# Changing an antibody's interface with a short chain dehydrogenase

The target was a bacterial short chain dehydrogenase: MTVSSGLAFVPLRVSPTYNATKAAIHMLSESLRLQLDGTSVELVELVPPAVRTDLMPGQRDSEFAMPLDDFVTEVVELIDSQPDATEIRVERVEFLRHAEFRGDYADVVATLNRLDPH

The starting antibody Fv, numbered sequentially along each chain: VH: EVQLVQSGAEVKKPGSSVKVSCKASGGTSSSASVSWVRQAPGQGLEWMGVILPFLGLKDYAQKFQGRVTITADESTSTAYMELSSLRSEDTAVYYCARQPYGYPEQQKTYWGQGTLVTVSS VL: NFMLTQPHSVSESPGKTVTISCTRSSGSIESNYLQWYQQRPGSAPTTVIYRGSNRPSGVPDRFSGSIDSSSNSASLTISGLKTEDEADYYCQSLDLSELLWVFGGGTKLTVL

All structures and binding effects here were predicted by computer, not measured.

## Round 1: VH G102Y and VL N32Q

VH G102 only grazed target R102, while VL N32 hydrogen-bonded to the backbone of target G103. With both changes, predicted binding was about the same, so the starting design remained the incumbent.

The tyrosine rested against target E94 and made a backbone hydrogen bond to R102, and the glutamine kept the G103 bond. Contacts with target T111 disappeared, perhaps cancelling the gains.

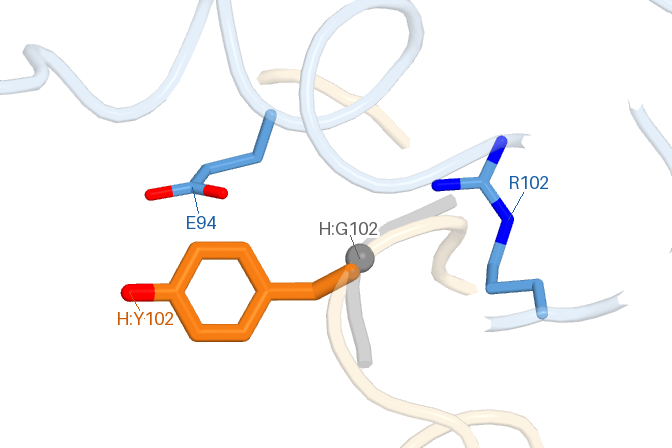
VH G102Y near target E94 and R102, with the old side chain gray, the new one orange and target residues blue. In every panel, a dashed line is a polar contact in that particular model; the discussion ignores those that don't recur across predictions.

## Round 2: VH S31H and VH F54I

VH S31, in CDR-H1, hydrogen-bonded to the backbone of target E91 and R92. VH F54, in CDR-H2, lay against R92 and F95 on that helix. After these changes, the binder was predicted to bind far more loosely.

The model could not place it reliably. Histidine may have crowded the helix, or isoleucine may have been a poor substitute for the flat ring.

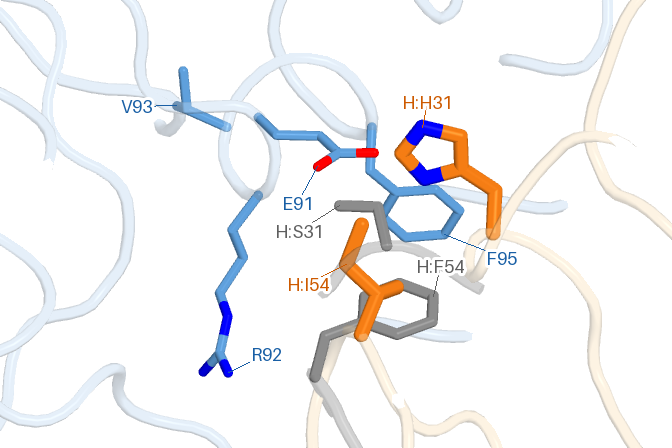
VH S31H and F54I with target E91, R92, V93 and F95.

## Round 3: VH Y101F and VH Y103R

In CDR-H3, VH Y101 touched target F95, while VH Y103 hydrogen-bonded to target R89 and H98 and leaned on H98 and F101. Against the incumbent, the predicted advantage went to the variant, and both changes were carried forward.

The phenylalanine still touched target F95, suggesting the hydroxyl was dispensable, and its backbone bonded to target R102. The arginine stayed on target H98 but approached the like charge of R89. These mixed contacts did not clearly explain the gain, and neither change could be credited alone.

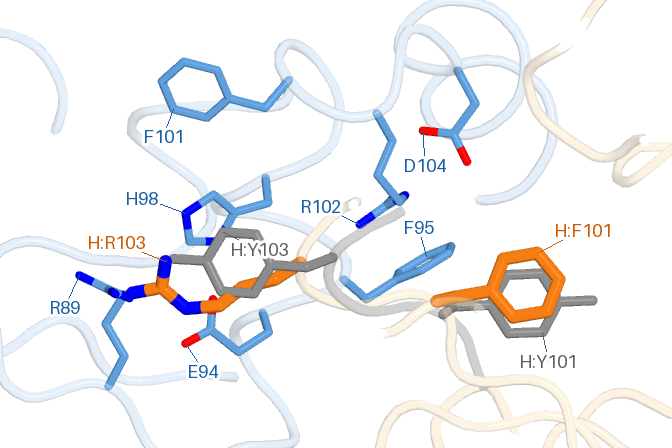
VH Y101F and Y103R among target R89, E94, F95, H98, F101 and R102.

## Round 4: VH S31A

This change removed the hydroxyl from VH S31, which bonded to the backbone of target E91 and R92. Per the model, it probably left recognition intact, and the incumbent stayed.

Alanine nestled against target R92 and F95, so modest packing may have made up for the lost hydrogen bonds.

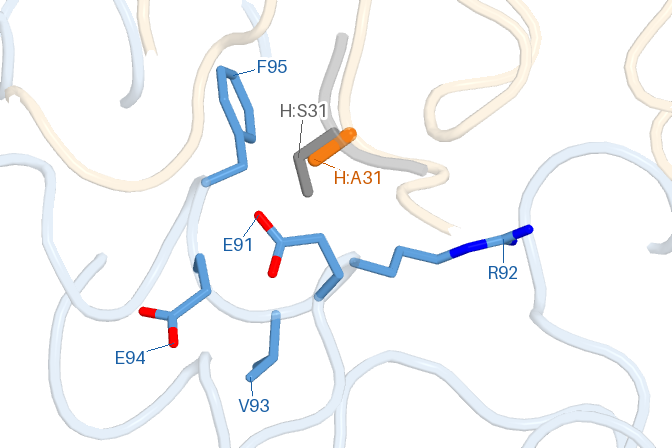
VH S31A beside target E91 through F95.

## Round 5: VH F54V and VL L96K

VH F54 contacted target R92 and F95, and VL L96, in CDR-L3, contacted target F95 and D107. Our model suggested that the pair severely hindered recognition.

No dependable arrangement emerged. Shrinking one hydrophobic neighbor of target F95 and charging another plausibly left its ring poorly covered, though either change might have sufficed.

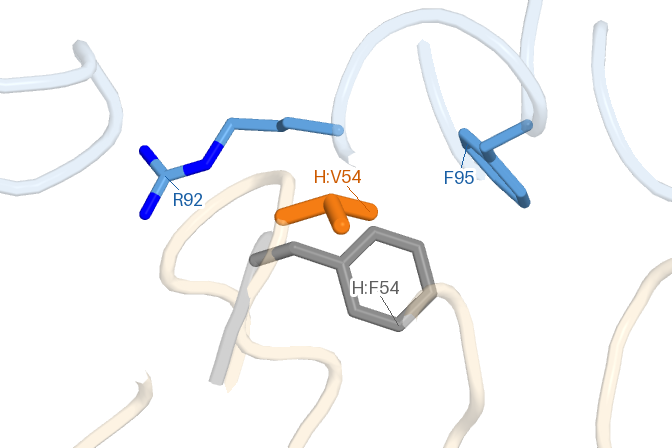
VH F54V with target R92 and F95.

## Round 6: VH L57F and VL L96I

VH L57 sat against target L115, and VL L96 against target F95 and D107. In simulations of the complex, the variant bound far less favorably than the incumbent.

Its position was too uncertain to read contacts. Both changes preserved hydrophobicity, so shape was the likelier problem: phenylalanine is bulkier than leucine, and isoleucine branches closer to the backbone.

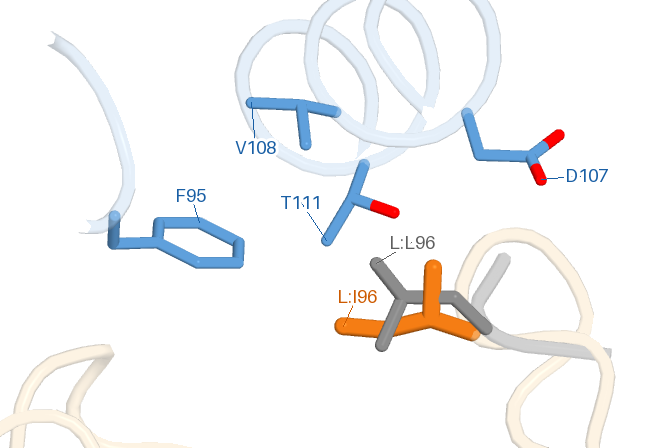
VL L96I with target F95, D107, V108 and T111.

## Round 7: VL S97Y

VL S97 made a backbone hydrogen bond to target R114. With tyrosine there, the binder was predicted to hold the target more tightly, and it became the incumbent.

The backbone bond survived, and the ring lay against target A110 and R114. It probably helped by covering surface, where the helix gives way to a loop, that serine was too small to fill.

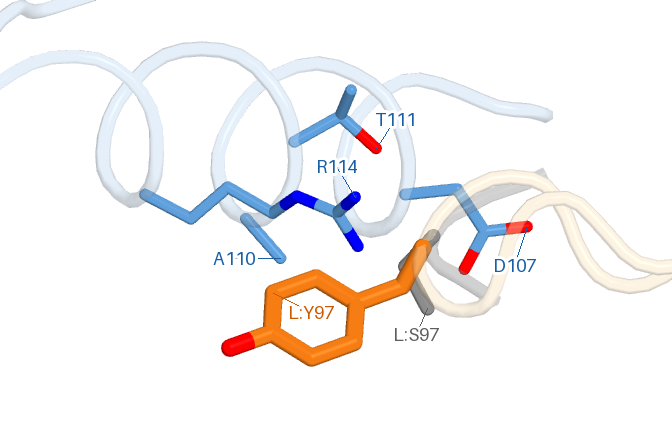
VL S97Y beside target D107, A110, T111 and R114.

## Round 8: VH T28I

VH T28, in CDR-H1, only brushed target E91. After the change, the binder was expected to bind much as before, so the incumbent stood.

Isoleucine found no lasting partner, although VL Y97 picked up contact with target T111. The position seemed too peripheral to matter much.

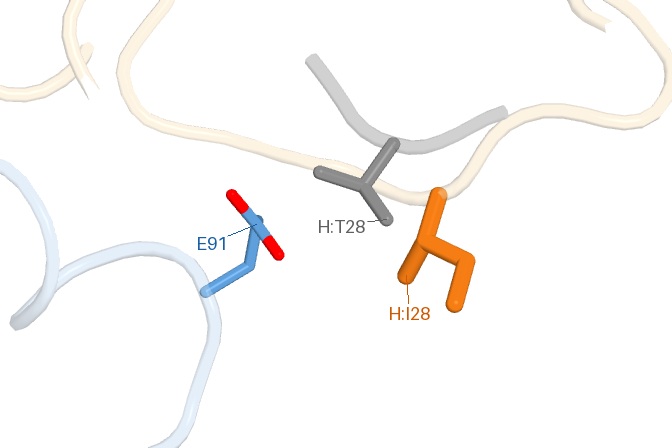
VH T28I with target E91.

## Round 9: VH S31I and VH L57W

VH S31 bonded to the backbone of target E91 and R92, while VH L57 now just skimmed target T111. In predicted binding, the incumbent had a large advantage over this variant.

The model settled on no trustworthy complex. Since alanine was tolerated at VH 31 while the histidine and isoleucine variants fared badly, space there may have been tight. Both came with another change, however, and the bulky tryptophan could equally have been responsible here.

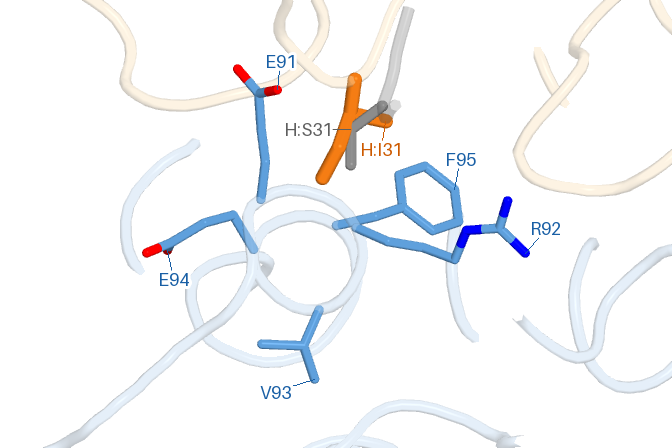
VH S31I beside target E91 through F95.

## Round 10: VH T28I and VL N32P

VH T28 grazed target E91, and VL N32, in CDR-L1, by now had only faint contact with target R102, G103 and D104. Per the model, the pair probably enhanced recognition, and both changes were kept.

Proline pressed against target R102, while isoleucine remained marginal and VL Y33 lost a hydrogen bond to target D107. Because VH T28I alone had tied, proline was the likely contributor. Its rigid ring may have steadied the loop against the arginine's long side chain.

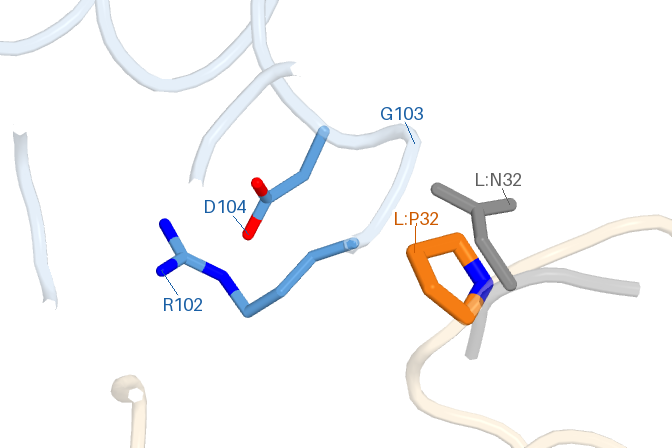
VL N32P with target R102, G103 and D104.

## Round 11: VL P32N and VL Y97S

These changes restored starting residues. VL P32 touched target R102, while VL Y97 spanned target A110, R114, L115 and P117 and bonded to the R114 backbone. Our model suggested that the reversions greatly hindered recognition.

Asparagine regained its bond to the target G103 backbone, but serine scarcely reached its neighbors. That polar bond apparently could not replace the packing lost at both sites.

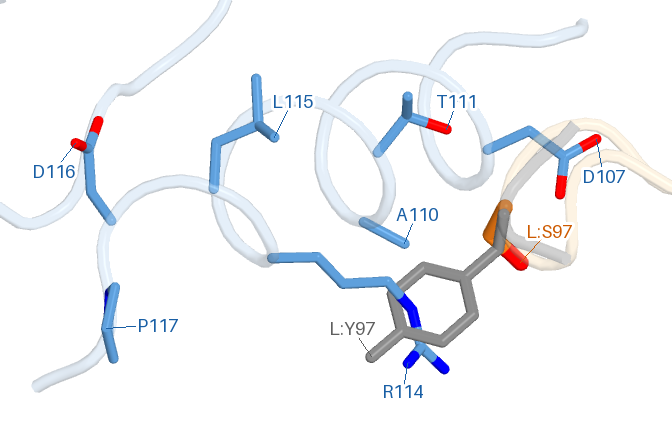
VL Y97S with target D107, A110, T111 and R114 through P117.

## Round 12: VH G102Y and VL Y97S

VH G102 made a backbone hydrogen bond to target R102, and VL Y97 covered target A110, R114, L115 and P117. In simulations, the variant bound about as favorably as the incumbent, which was retained.

Serine again made little contact, and VH R103 lost a salt bridge it had formed with target E94. But VH Y102 kept the backbone bond, packed against target E91 and E94, and hydrogen-bonded to E91. This may have offset the losses, although the same change had brought no net gain in round 1.

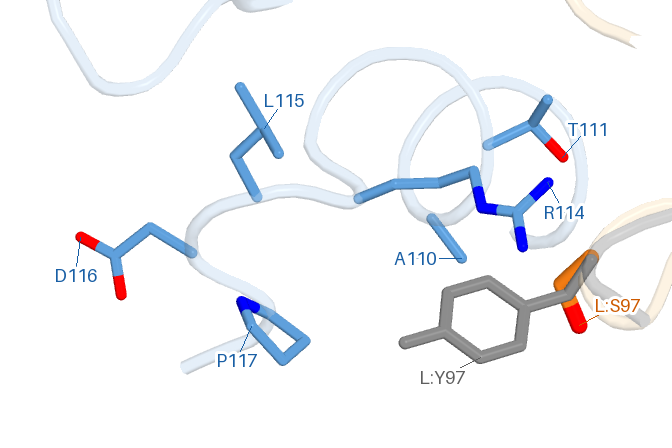
VL Y97S beside target A110, T111 and R114 through P117.

## Round 13: VH G102A and VL Y97S

The same residues were replaced: VH G102, bonded to target R102, and VL Y97, lying around target R114. This time the binder was predicted to hold the target more loosely.

Alanine and serine made backbone bonds to target R102 and R114 respectively, and the salt bridge to target E94 again disappeared. Unlike tyrosine, alanine added no packing, which probably left the missing VL ring uncompensated.

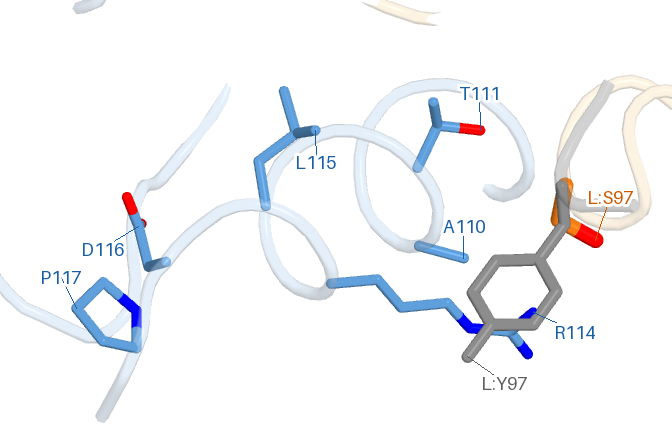
VL Y97S near target A110, T111, R114, L115 and P117.

## Round 14: VH G102L and VL Y33V

VH G102 bonded to target R102, while VL Y33 both touched and hydrogen-bonded to target D104. After these changes, the binder was expected to bind far more loosely.

No reliable structure was available to explain why. VH 102 had accommodated a larger tyrosine, so suspicion fell on the valine, whose side chain cannot hydrogen-bond to aspartate. Leucine could not be ruled out.

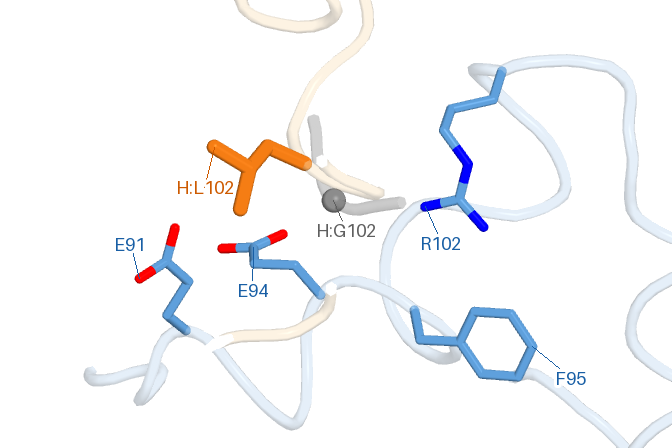
VH G102L with target E91, E94, F95 and R102.

## Round 15: VH L57M

VH L57, in CDR-H2, had only glancing contact with target T111. Against the incumbent, predicted binding was a tie, and leucine stayed.

Methionine settled against target T111. Its flexible chain apparently fitted without adding much.

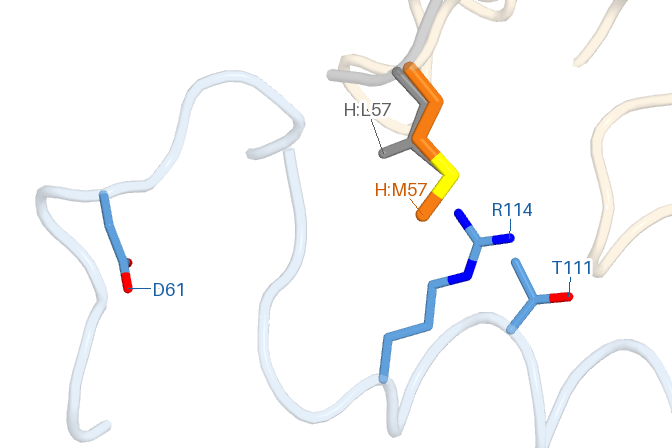
VH L57M with target D61, T111 and R114.

## The best design

The round 10 variant ranked best overall: VH: EVQLVQSGAEVKKPGSSVKVSCKASGGISSSASVSWVRQAPGQGLEWMGVILPFLGLKDYAQKFQGRVTITADESTSTAYMELSSLRSEDTAVYYCARQPFGRPEQQKTYWGQGTLVTVSS VL: NFMLTQPHSVSESPGKTVTISCTRSSGSIESPYLQWYQQRPGSAPTTVIYRGSNRPSGVPDRFSGSIDSSSNSASLTISGLKTEDEADYYCQSLDLYELLWVFGGGTKLTVL

It carried VH T28I, Y101F and Y103R, plus VL N32P and S97Y. Its predicted binding was far better than the start's, with moderate confidence in the modelled interface.

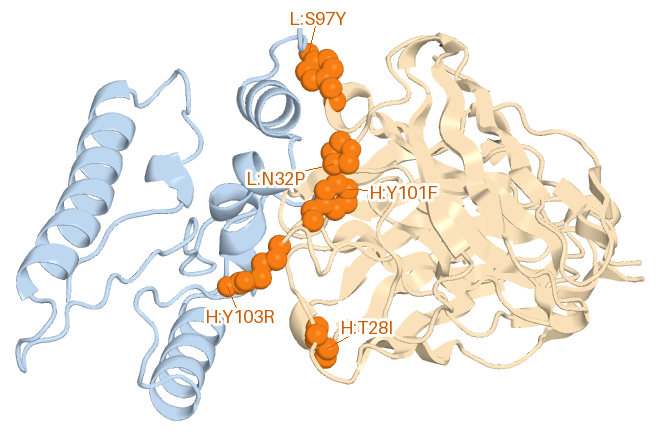
The final complex, with the target pale blue, the binder pale orange and side chains that differ from the start as orange spheres.

## What this target wants

The predictions favored hydrophobic cover for target F95, supplied by VH F54, L55 and F101 and VL L96. The clearest gains came from packing elsewhere: tyrosine at VL 97 against target A110 and the R114 loop, and probably proline at VL 32 against target R102.

The favored design also had polar anchors. VH S30 and S31 bonded to the backbone around target R92, VH E74 and R103 formed salt bridges with target R92 and E94 respectively, and VL Y33 bonded to target D104. The CDR-H3 backbone and VL R51 held target R102.

There was some latitude at VH 28, 57 and 102. The predictions argued against bulk at VH 31, aromatics at VH 57, smaller branched residues at VH 54 or VL 33, and lysine or isoleucine at VL 96, though each of those warnings rested on paired changes.